# Mutating a minibinder against a PHP-family phosphoesterase

The target is a metal-dependent phosphoesterase of the PHP family from Cyanophyceae, or possibly one domain of it.

Target sequence: MSVNLVPASASFSSLSKTWENAQKQYVESTAMSRSALIQVLQGIDADSCPTSYNFHAHTTKSDGQLDPIALIQQAIAIGLKGLAITDHHTTEGYQIARHWLNHRKSHACKPDNIPSLTLWTGVEINAHLLETDVHILGYAFDPDAPSIYPYLQHHSAPRQNSGAGAVIAAIQNAGGLAVLAHPARYRRPSAELIPEASRLGIDGVEVFYGYRRTNPWYPTPKITEEIQQLAWDYNLLPTCGTDTHGLNLLVRL

Starting binder sequence: SEERREELEATLARLLAIDRSGLDDEQQIGYDQARGFLEVMLQTFDKNPENADVVIEWVREAMQ

Predicted structure:
């Protein structure tokens, strides 16, 4: 007996009019969603990811293995309240997932089956900070804003444009929040990188991250304590995410 | 419901019995996505048993 558990392929072919409506709804929602995201981030903790919130995941539109629709379907099945798809240098995965989600909400046959999940815009952008290659996450920005356009071209921006200060400003000028990803994964210590990112005006840091590839996923305890203290000391918003690249949104790999 | 957990487990077992190497590229993508979905649903079933109804609805839609 064959079971078709990838419902996503059939829904792509019917998106043309829904795409126009989703573009309008996106513009309105982005203008208000930055404030809502700040409120959410102020309340996250070590238990938030991976079952309540996930702000760091990749699709087939960059280097992940989940199709965008499969990813949003897993997020709904898990019961996530909030999600961001943070593909490298593109919002294409977000756009596909958002159109699917909006179509489901518009055509729900049973109103009590409408998902409560909020999907924010997201991207992961290559940058350099203190001559160290880092990743900066962007959230709740307008993907059509001129300032972010150079960073959504499916590749790293040229080095003269990839300084962390320029990337942070590009995200913020697009109306979004800039966040330093997994700050303990880089060549330089987080205690050097976070103060400099703060000086450049970054909004937050990924406090809750799994540096070991565990199943079940959990934020790495001693590193999380260190990063949380730095976030408090520099008045930075915390974020959380699995950094999923595989087929299971509940784990990093 | 325990019946729905058993249905999900049986579905995963049937999927895993398929010889993945005999599938074409598009079918292998579908196989991998379906496996990931079933594994996530089973891992979260005890915390969110009501989500099985949503998944069953999506499977039925995909079969259309």
């Amino acid at each position: 007996m064959s079971v078709n558990l990838v419902p996503a392929s059939a829904s792509f072919s019917s998106l043309s009019k829904t795409w126009e409506n989703a573009q309008k709804q996106y513009v309105e929602s982005t203008a208000m969603s930055r404030s809502a995201l700040i409120q959410v981030l102020q309340g996250i903790d070590a238990d938030s990811c991976p079952t309540s919130y996930n702000f760091h995941a990749h699709t087939t539109k960059s280097d992940g293995q989940l199709d965008p629709i499969a990813l949003i379907q897993q997020a709904i099945a898990i019961g996530l309240k909030g999600l961001a798809i943070t593909d490298h240098h593109t919002t294409e995965g977000y756009q596909i997932a958002r159109h699917w989600l909006n179509h489901r909400k518009s055509h729900a046959c049973k109103p009590d089956n409408i998902p409560s999940l909020t999907l924010w815009t997201g991207v992961e952008i290559n940058a350099h900070l203190l001559e160290t290659d880092v990743h900066i996450l962007g959230y709740a920005f307008d993907p059509d804003a001129p300032s972010i356009y150079p960073y959504l071209q499916h590749h790293s921006a040229p080095r003269q444009n990839s300084g962390a200060g320029a990337v942070i400003a590009a995200i913020q000028n697009a109306g979004g929040l800039a966040v330093l990803a997994h700050p303990a994964r880089y060549r330089r210590p987080s205690a050097e990188l976070i103060p400099e990112a703060s000086r450049l005006g970054i909004d937050g840091v990924e406090v809750f991250y799994g540096y070991r590839r565990t199943n079940p996923w959990y934020p790495t305890p001693k590193i999380t304590e260190e990063i949380q203290q730095l976030a408090w000391d520099y008045n930075l918003l915390p974020t959380c995410g699995t950094d999923t690249h595989g087929l299971n949104l509940l784990v990093r790999l | 419901s325990e019946e729905r957990r058993e249905e999900l487990e049986a579905t995963l077992a049937r999927l895993l019995a398929i010889d993945r190497s005999g599938l074409d590229d598009e079918q292998q993508i579908g196989y991998d996505q379906a496996r990931g979905f079933l594994e996530v649903m089973l891992q979260t079933f005890d915390k969110n048993p009501e989500n099985a109804d949503v998944v069953i609805e999506w499977v039925r839609e995909a079969m259309q």

Every structure and binding outcome here comes from computation rather than experiment.

## 1. M63A

What happens when binder M63, at the end of helix 3, is trimmed to alanine?

Prediction: The design ranks about level with the start, which remains the working design. M63 only grazes target N4, and alanine makes no lasting contact. The binder settles differently, and its F37 leaves target Q74. In this setting, the methionine side chain appears to contribute little.

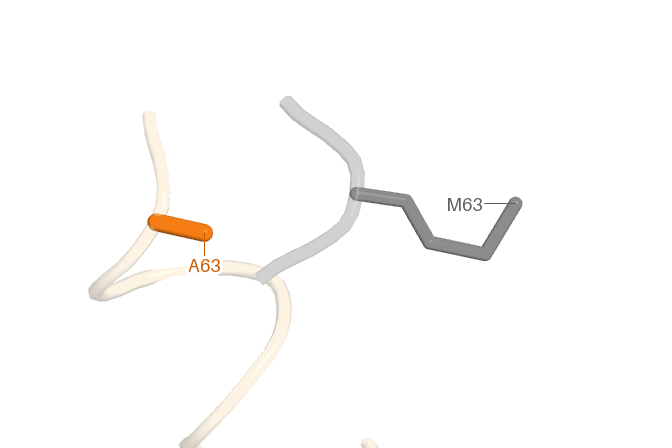
M63A, with the old binder overlaid on the new pose, the old side chain gray and the new one orange; target residues, blue in close-ups, are too distant to appear. Each close-up shows one of several predicted models, with close polar atoms joined by dashes; only those that persist from model to model count as bonds in the text.

## 2. G36A

What does adding a methyl group do at binder G36, in helix 2?

Prediction: Computed binding goes up sharply, and G36A enters the working design. Glycine only brushes target Q74 and L247, whereas alanine rests against L247. The binder repositions: its Q33 trades target Q65 and L66 for a hydrogen bond to D67, and its V54 and V55 reach target N113 and A77, respectively. The methyl probably fills a small hydrophobic gap, and alanine also favors a helix more than glycine does.

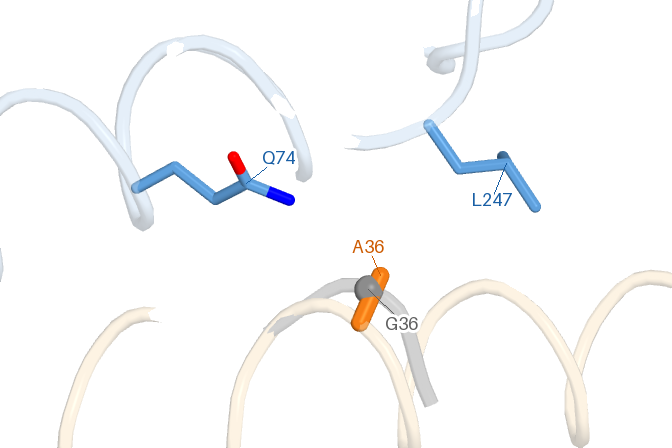
G36A beside target Q74 and L247.

## 3. V54L

How does the design fare when binder V54, in helix 3, becomes leucine?

Prediction: It ranks better, so V54L is carried forward. Valine touches target N113, while leucine has no stable partner. The gains lie elsewhere: binder F37 meets target A77, binder V40 meets target N248, and binder N51 hydrogen-bonds to the backbone of A77. The benefit seems indirect, perhaps because leucine suits a helix better than branched valine and helps seat these residues.

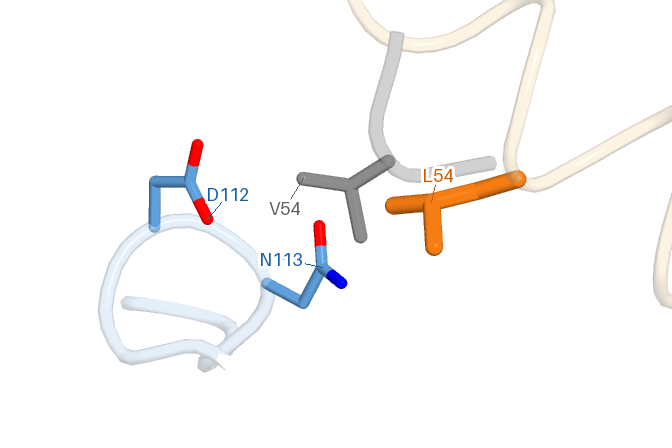
V54L with target D112 and N113.

## 4. N51Y

What follows if binder N51, early in helix 3, is exchanged for tyrosine?

Prediction: The mutation is expected to reduce affinity greatly, and N51 stays. Asparagine hydrogen-bonds to the backbone of target I76 and A77. Tyrosine lies against the same residues without those bonds, and binder M41 loses touch with A77. Backbone carbonyls at the end of a helix often need hydrogen-bond donors, which may explain why a short amide fits here.

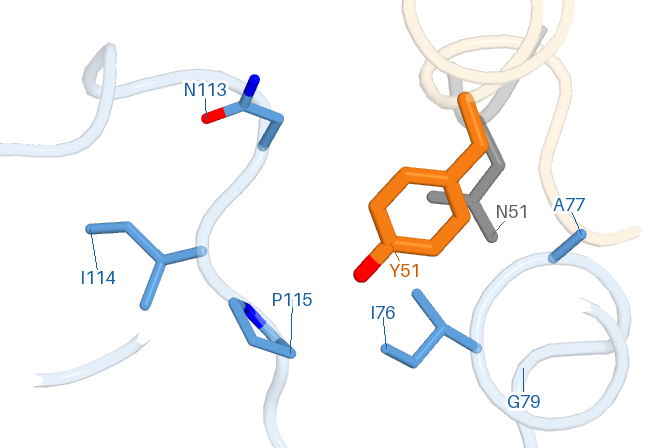
N51Y among target I76, A77, G79, N113, I114 and P115.

## 5. Q43Y

How does tyrosine do in place of binder Q43, in helix 2?

Prediction: This design scores far below the working design and is set aside. Both side chains lean on target L250. Elsewhere, binder Q33 loses its bond to the backbone of target D67, and binder V40 and M41 part from target N248 and A77, respectively. The bulky ring may disturb how the whole helix sits.

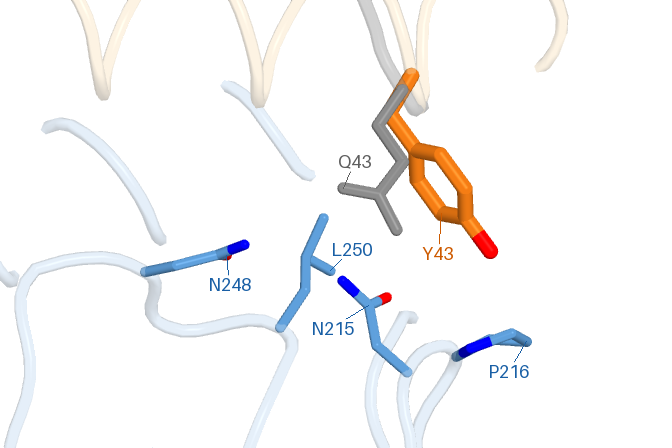
Q43Y near target N215, P216, N248 and L250.

## 6. N51F

What is the effect of phenylalanine, a ring with no hydroxyl, at binder N51?

Prediction: Computed binding goes down steeply, so asparagine is retained. The ring touches target I76, I114 and P115 but cannot make the backbone hydrogen bonds. The binder moves, and its W58 leaves target I76 and W100. Both aromatic replacements give up the same bonds, suggesting that added hydrophobic surface does not repay their loss, though bulk may also matter.

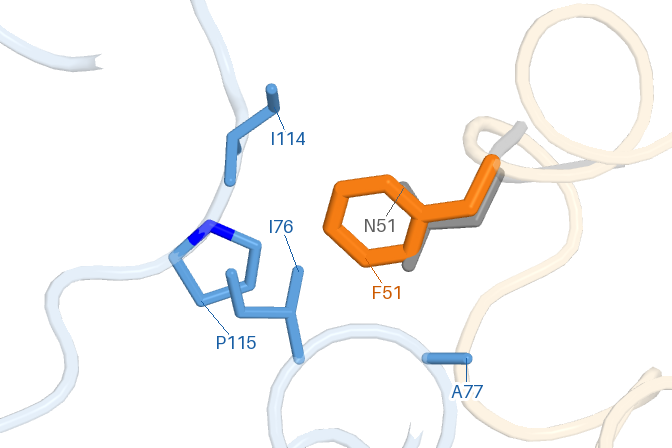
N51F with target I76, A77, I114 and P115, the old binder overlaid on the new pose.

## 7. D32F

What if binder D32, in helix 2, trades its negative charge for a phenylalanine ring?

Prediction: The design ranks worse, and D32 remains. Either residue only skims target L247, so the contacts do not explain the drop. One possibility is that this position is largely exposed to water, where aspartate is more comfortable than a hydrophobic ring.

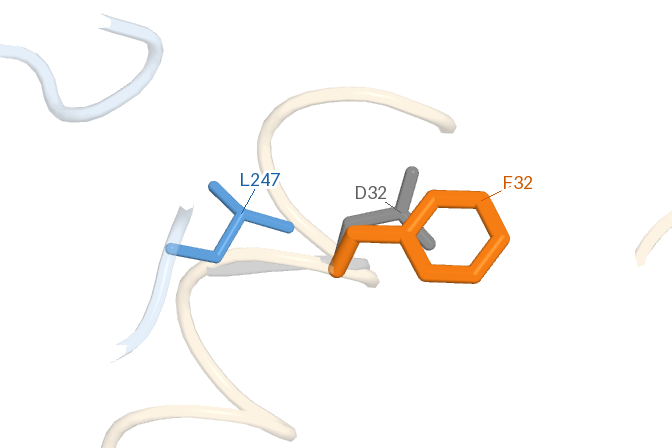
D32F beside target L247.

## 8. Q33S

How does shortening binder Q33 to serine affect helix 2's fit to the target?

Prediction: Computed binding goes down, and the mutation is dropped. Glutamine hydrogen-bonds to both the backbone and side chain of target D67 and lies against D67 and A70. Serine holds none of these contacts. It is also polar, but it is probably too short to span the gap.

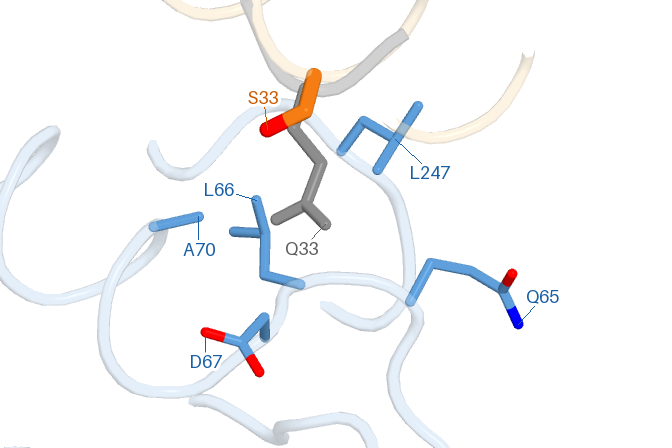
Q33S with target Q65, L66, D67, A70 and L247.

## 9. Q43L

Binder Q43 faces a target leucine, so what happens if it becomes leucine too?

Prediction: The design comes out far behind, leaving Q43 in place. Contact with target L250 persists, but the binder changes position. Its L54 gains target N113 and P115, and its Q33 bonds to the backbone of target Q65, while its V40 and N51 lose packing against target N248 and A77, respectively. Touching L250 is apparently only part of what glutamine does.

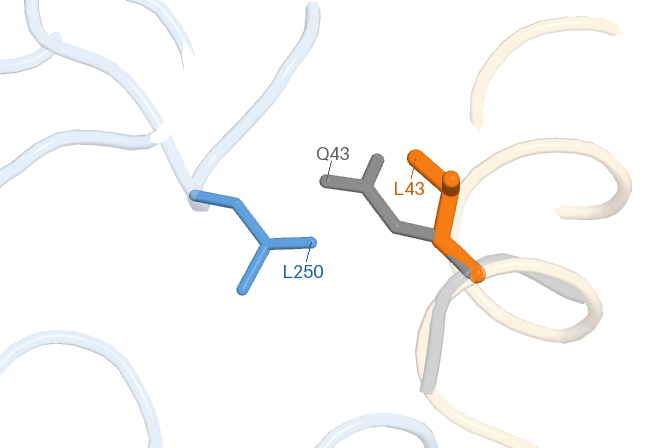
Q43L beside target L250, the old binder overlaid on the new pose.

## 10. F37Y

What comes of adding a hydroxyl to binder F37, in helix 2, to make tyrosine?

Prediction: The mutation is expected to enhance affinity and joins the working design. The ring stays against target Q73 and Q74 but leaves A77. New contacts form at the target's N-terminus: binder E26 and I29 meet target P7, and binder Q27 hydrogen-bonds to the backbone of target V3. Meanwhile, binder W58 loses target I76, W100 and R104. The hydroxyl has no evident bonding partner, so the gain may come from this redistribution.

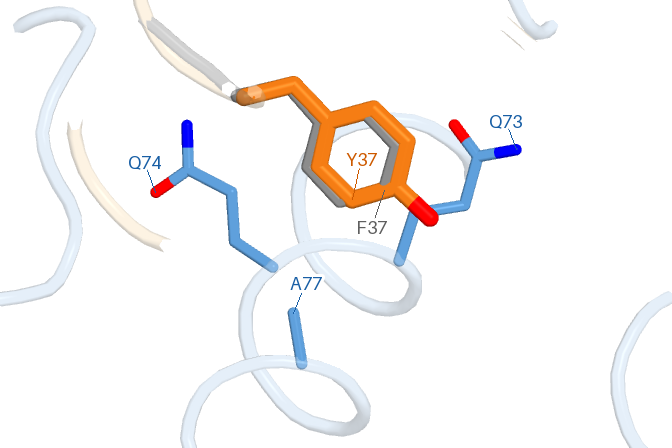
F37Y with target Q73, Q74 and A77, the old binder overlaid on the new pose.

## 11. N48V

What does valine do at binder N48, in the loop between helices 2 and 3?

Prediction: It scores below the working design, which keeps N48. Asparagine hydrogen-bonds to the backbone of target I78, whereas valine makes only glancing contact with A77, I78 and G79. The contacts with target V3 and P7 also lapse. As at binder position 51, an amide seems the better partner for this stretch of backbone.

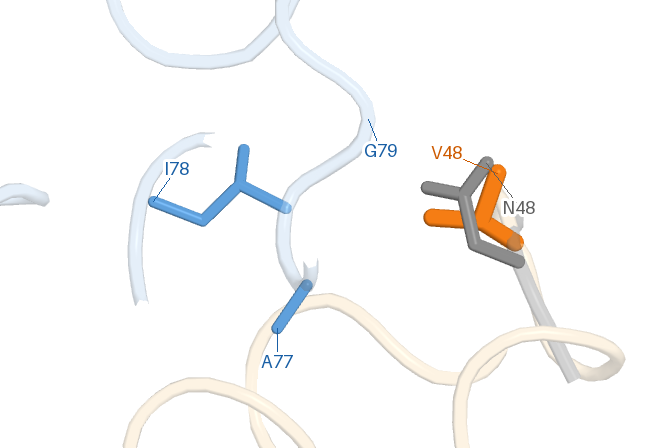
N48V near target A77, I78 and G79.

## 12. Q43R

How does a long, positively charged arginine fare at binder Q43?

Prediction: It ranks far worse and is not adopted. Arginine still touches target L250 and adds a hydrogen bond to target N215, but the binder is displaced and loses contacts with target V3 and P7. Aromatic, aliphatic and charged replacements all keep L250 while losing contacts elsewhere, so glutamine's size and neutral polarity may best preserve the overall fit.

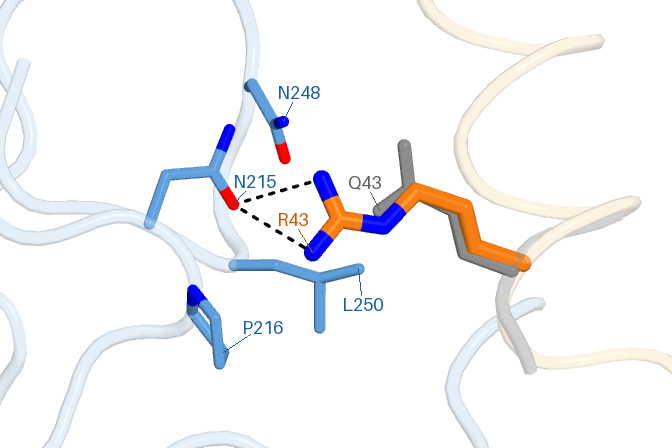
Q43R with target N215, P216, N248 and L250.

## 13. E26D and V40I

What happens in binder helix 2 when E26 shortens to aspartate and V40 grows to isoleucine?

Prediction: Computed binding goes down a long way, and neither mutation is kept. Binder D26 lacks the contact that E26 makes with target P7. Isoleucine touches the same target residues as valine: Q74, I78, N248 and L250. The binder reorients, also losing contacts with target V3 and L5. Shorter reach at 26, crowding at 40, or both could be responsible.

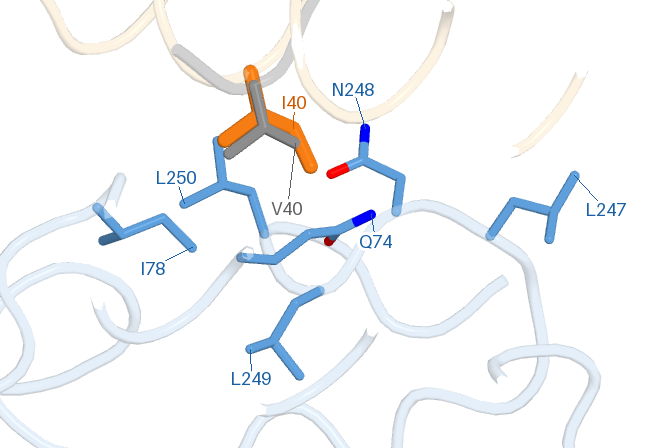
V40I among target Q74, I78, L247, N248, L249 and L250.

## 14. M63L

With the working design as it now stands, what does leucine do at binder M63?

Prediction: A large reduction in affinity is expected, so methionine stays. The backbone of M63 now hydrogen-bonds to target S2, while leucine finds no steady partner. The binder moves, and contacts with target V3 and P7 disappear. Alanine makes little difference in design 1, before these contacts exist, so this position may matter mainly when the target's N-terminus is engaged in this way.

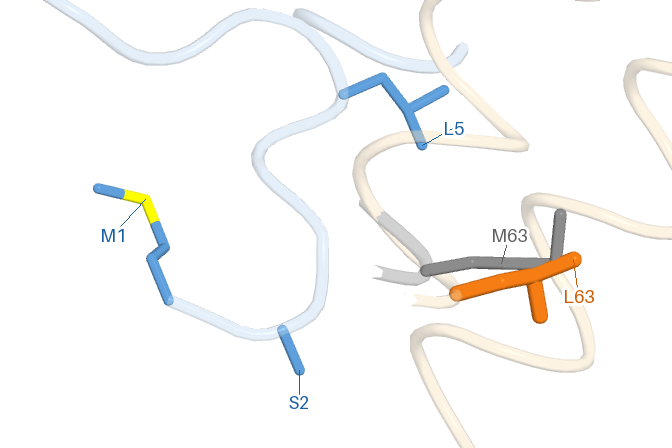
M63L near target M1, S2 and L5.

## 15. Y37F and V40I

What results when binder Y37 returns to phenylalanine and V40 becomes isoleucine?

Prediction: The pair scores far below the working design and is discarded. Both positions keep their target neighbors, yet the binder sits differently and loses contacts with target V3 and P7. Undoing design 10 plausibly accounts for some of the drop. V40I is common to this design and design 13, which casts suspicion on its extra bulk, though both times it comes with another mutation.

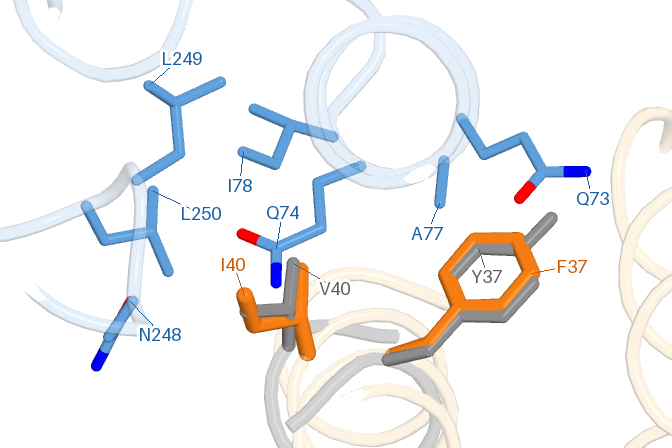
V40I and Y37F with target Q73, Q74, A77, I78, N248, L249 and L250.

## 16. Y37L and K47R

What results when binder Y37 becomes leucine and K47, at the end of helix 2, becomes arginine?

Prediction: The pair comes out ahead, and both mutations pass into the working design. Leucine keeps the contacts with target Q73 and Q74. Arginine hydrogen-bonds to target T51, as lysine does, and also rests against it. The binder resettles, giving up contacts with target V3 and P7 while its Q33, V55 and W58 gain packing against target D67, A77 and I76, respectively. A ring at 37 thus appears dispensable, but neither mutation can be credited alone.

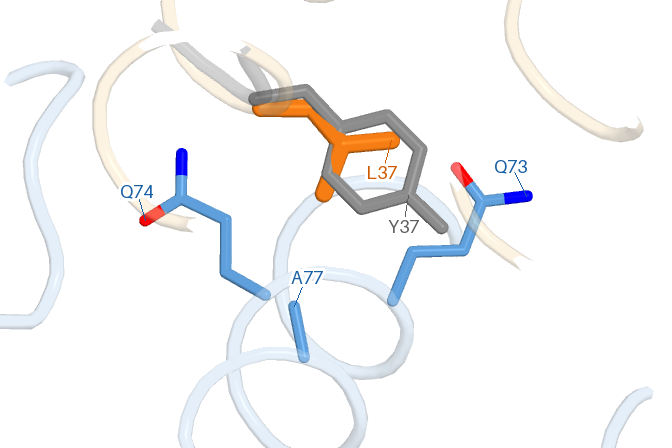
Y37L beside target Q73, Q74 and A77.

## 17. E57D

What if binder E57, in helix 3, keeps its charge but shortens to aspartate?

Prediction: Computed binding is about unchanged, and the working design keeps E57. Glutamate forms a salt bridge with target R104, while aspartate has no consistent contact. The bridge seems to be worth little, as is common for charge pairs that compete with water.

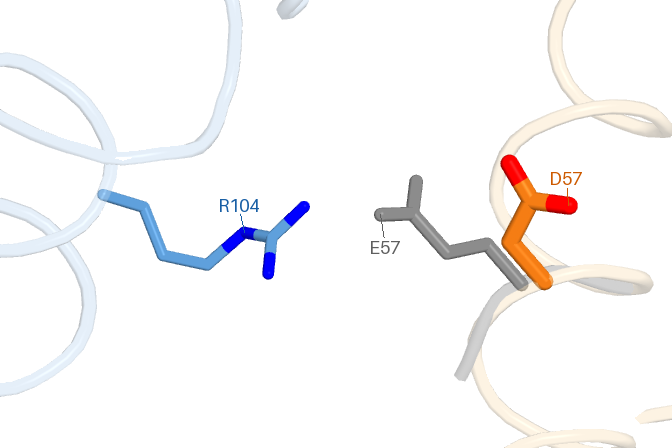
E57D with target R104.

## 18. E57K

What does reversing the charge of binder E57 with lysine do?

Prediction: The design ranks about the same, so E57 again stays. Lysine brings a positive charge close to target R104, but it forms a salt bridge with target D112 and a hydrogen bond to the backbone of target K110. Binder L54 gains target D112 and I114, and binder W58 bonds to D112. These gains may offset the repulsion, or the position may simply matter little.

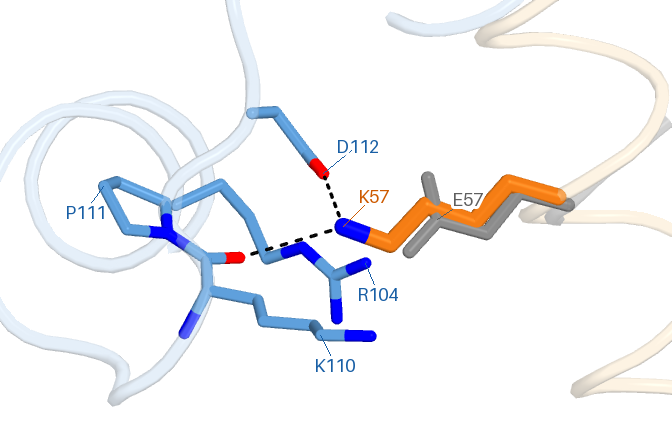
E57K among target R104, K110, P111 and D112.

## The resulting binder

The best overall is design 16, which ranks far better than the start in the prediction. It carries G36A, F37L, K47R and V54L.

Final sequence: SEERREELEATLARLLAIDRSGLDDEQQIGYDQARALLEVMLQTFDRNPENADLVIEWVREAMQ

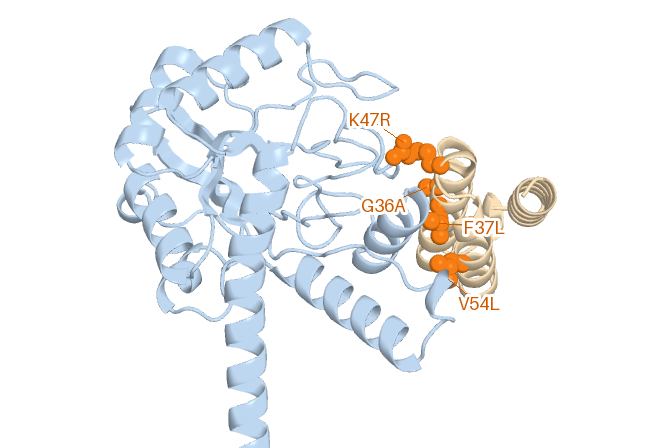
The final complex, with the target pale blue, the binder pale orange and the side chains that differ from the start as orange spheres.

## What this target wants from a binder

The predictions favor a binder whose helix 2 lies along target A70 to I78 and against the loop bearing L247 and L250. Alanine at binder position 36, facing target L247, gives the largest computed gain. Binder V40 sits among target Q74, I78 and L250, with binder M41 on A77 and binder T44 on L250. At binder position 37, facing target Q73 and Q74, tyrosine ranks above phenylalanine, and leucine ranks higher still when paired with R47, which engages target T51.

They also favor neutral amides at four binder positions. Q33 reaches target D67, N48 and N51 bond to the target backbone from I76 to I78, and Q43 outranks every replacement tried beside target L250. In binder helix 3, leucine is preferred to valine at 54, apparently indirectly, while V55 and W58 supply packing. Position 57 accepts either charge.

The changes to avoid in the binder, according to the predictions, are serine at 33, valine at 48, aromatic rings at 51, phenylalanine at 32, and tyrosine, leucine or arginine at 43. Isoleucine at 40 and aspartate at 26 are suspect on evidence from paired mutations only, and leucine at 63 is costly in the one setting tried.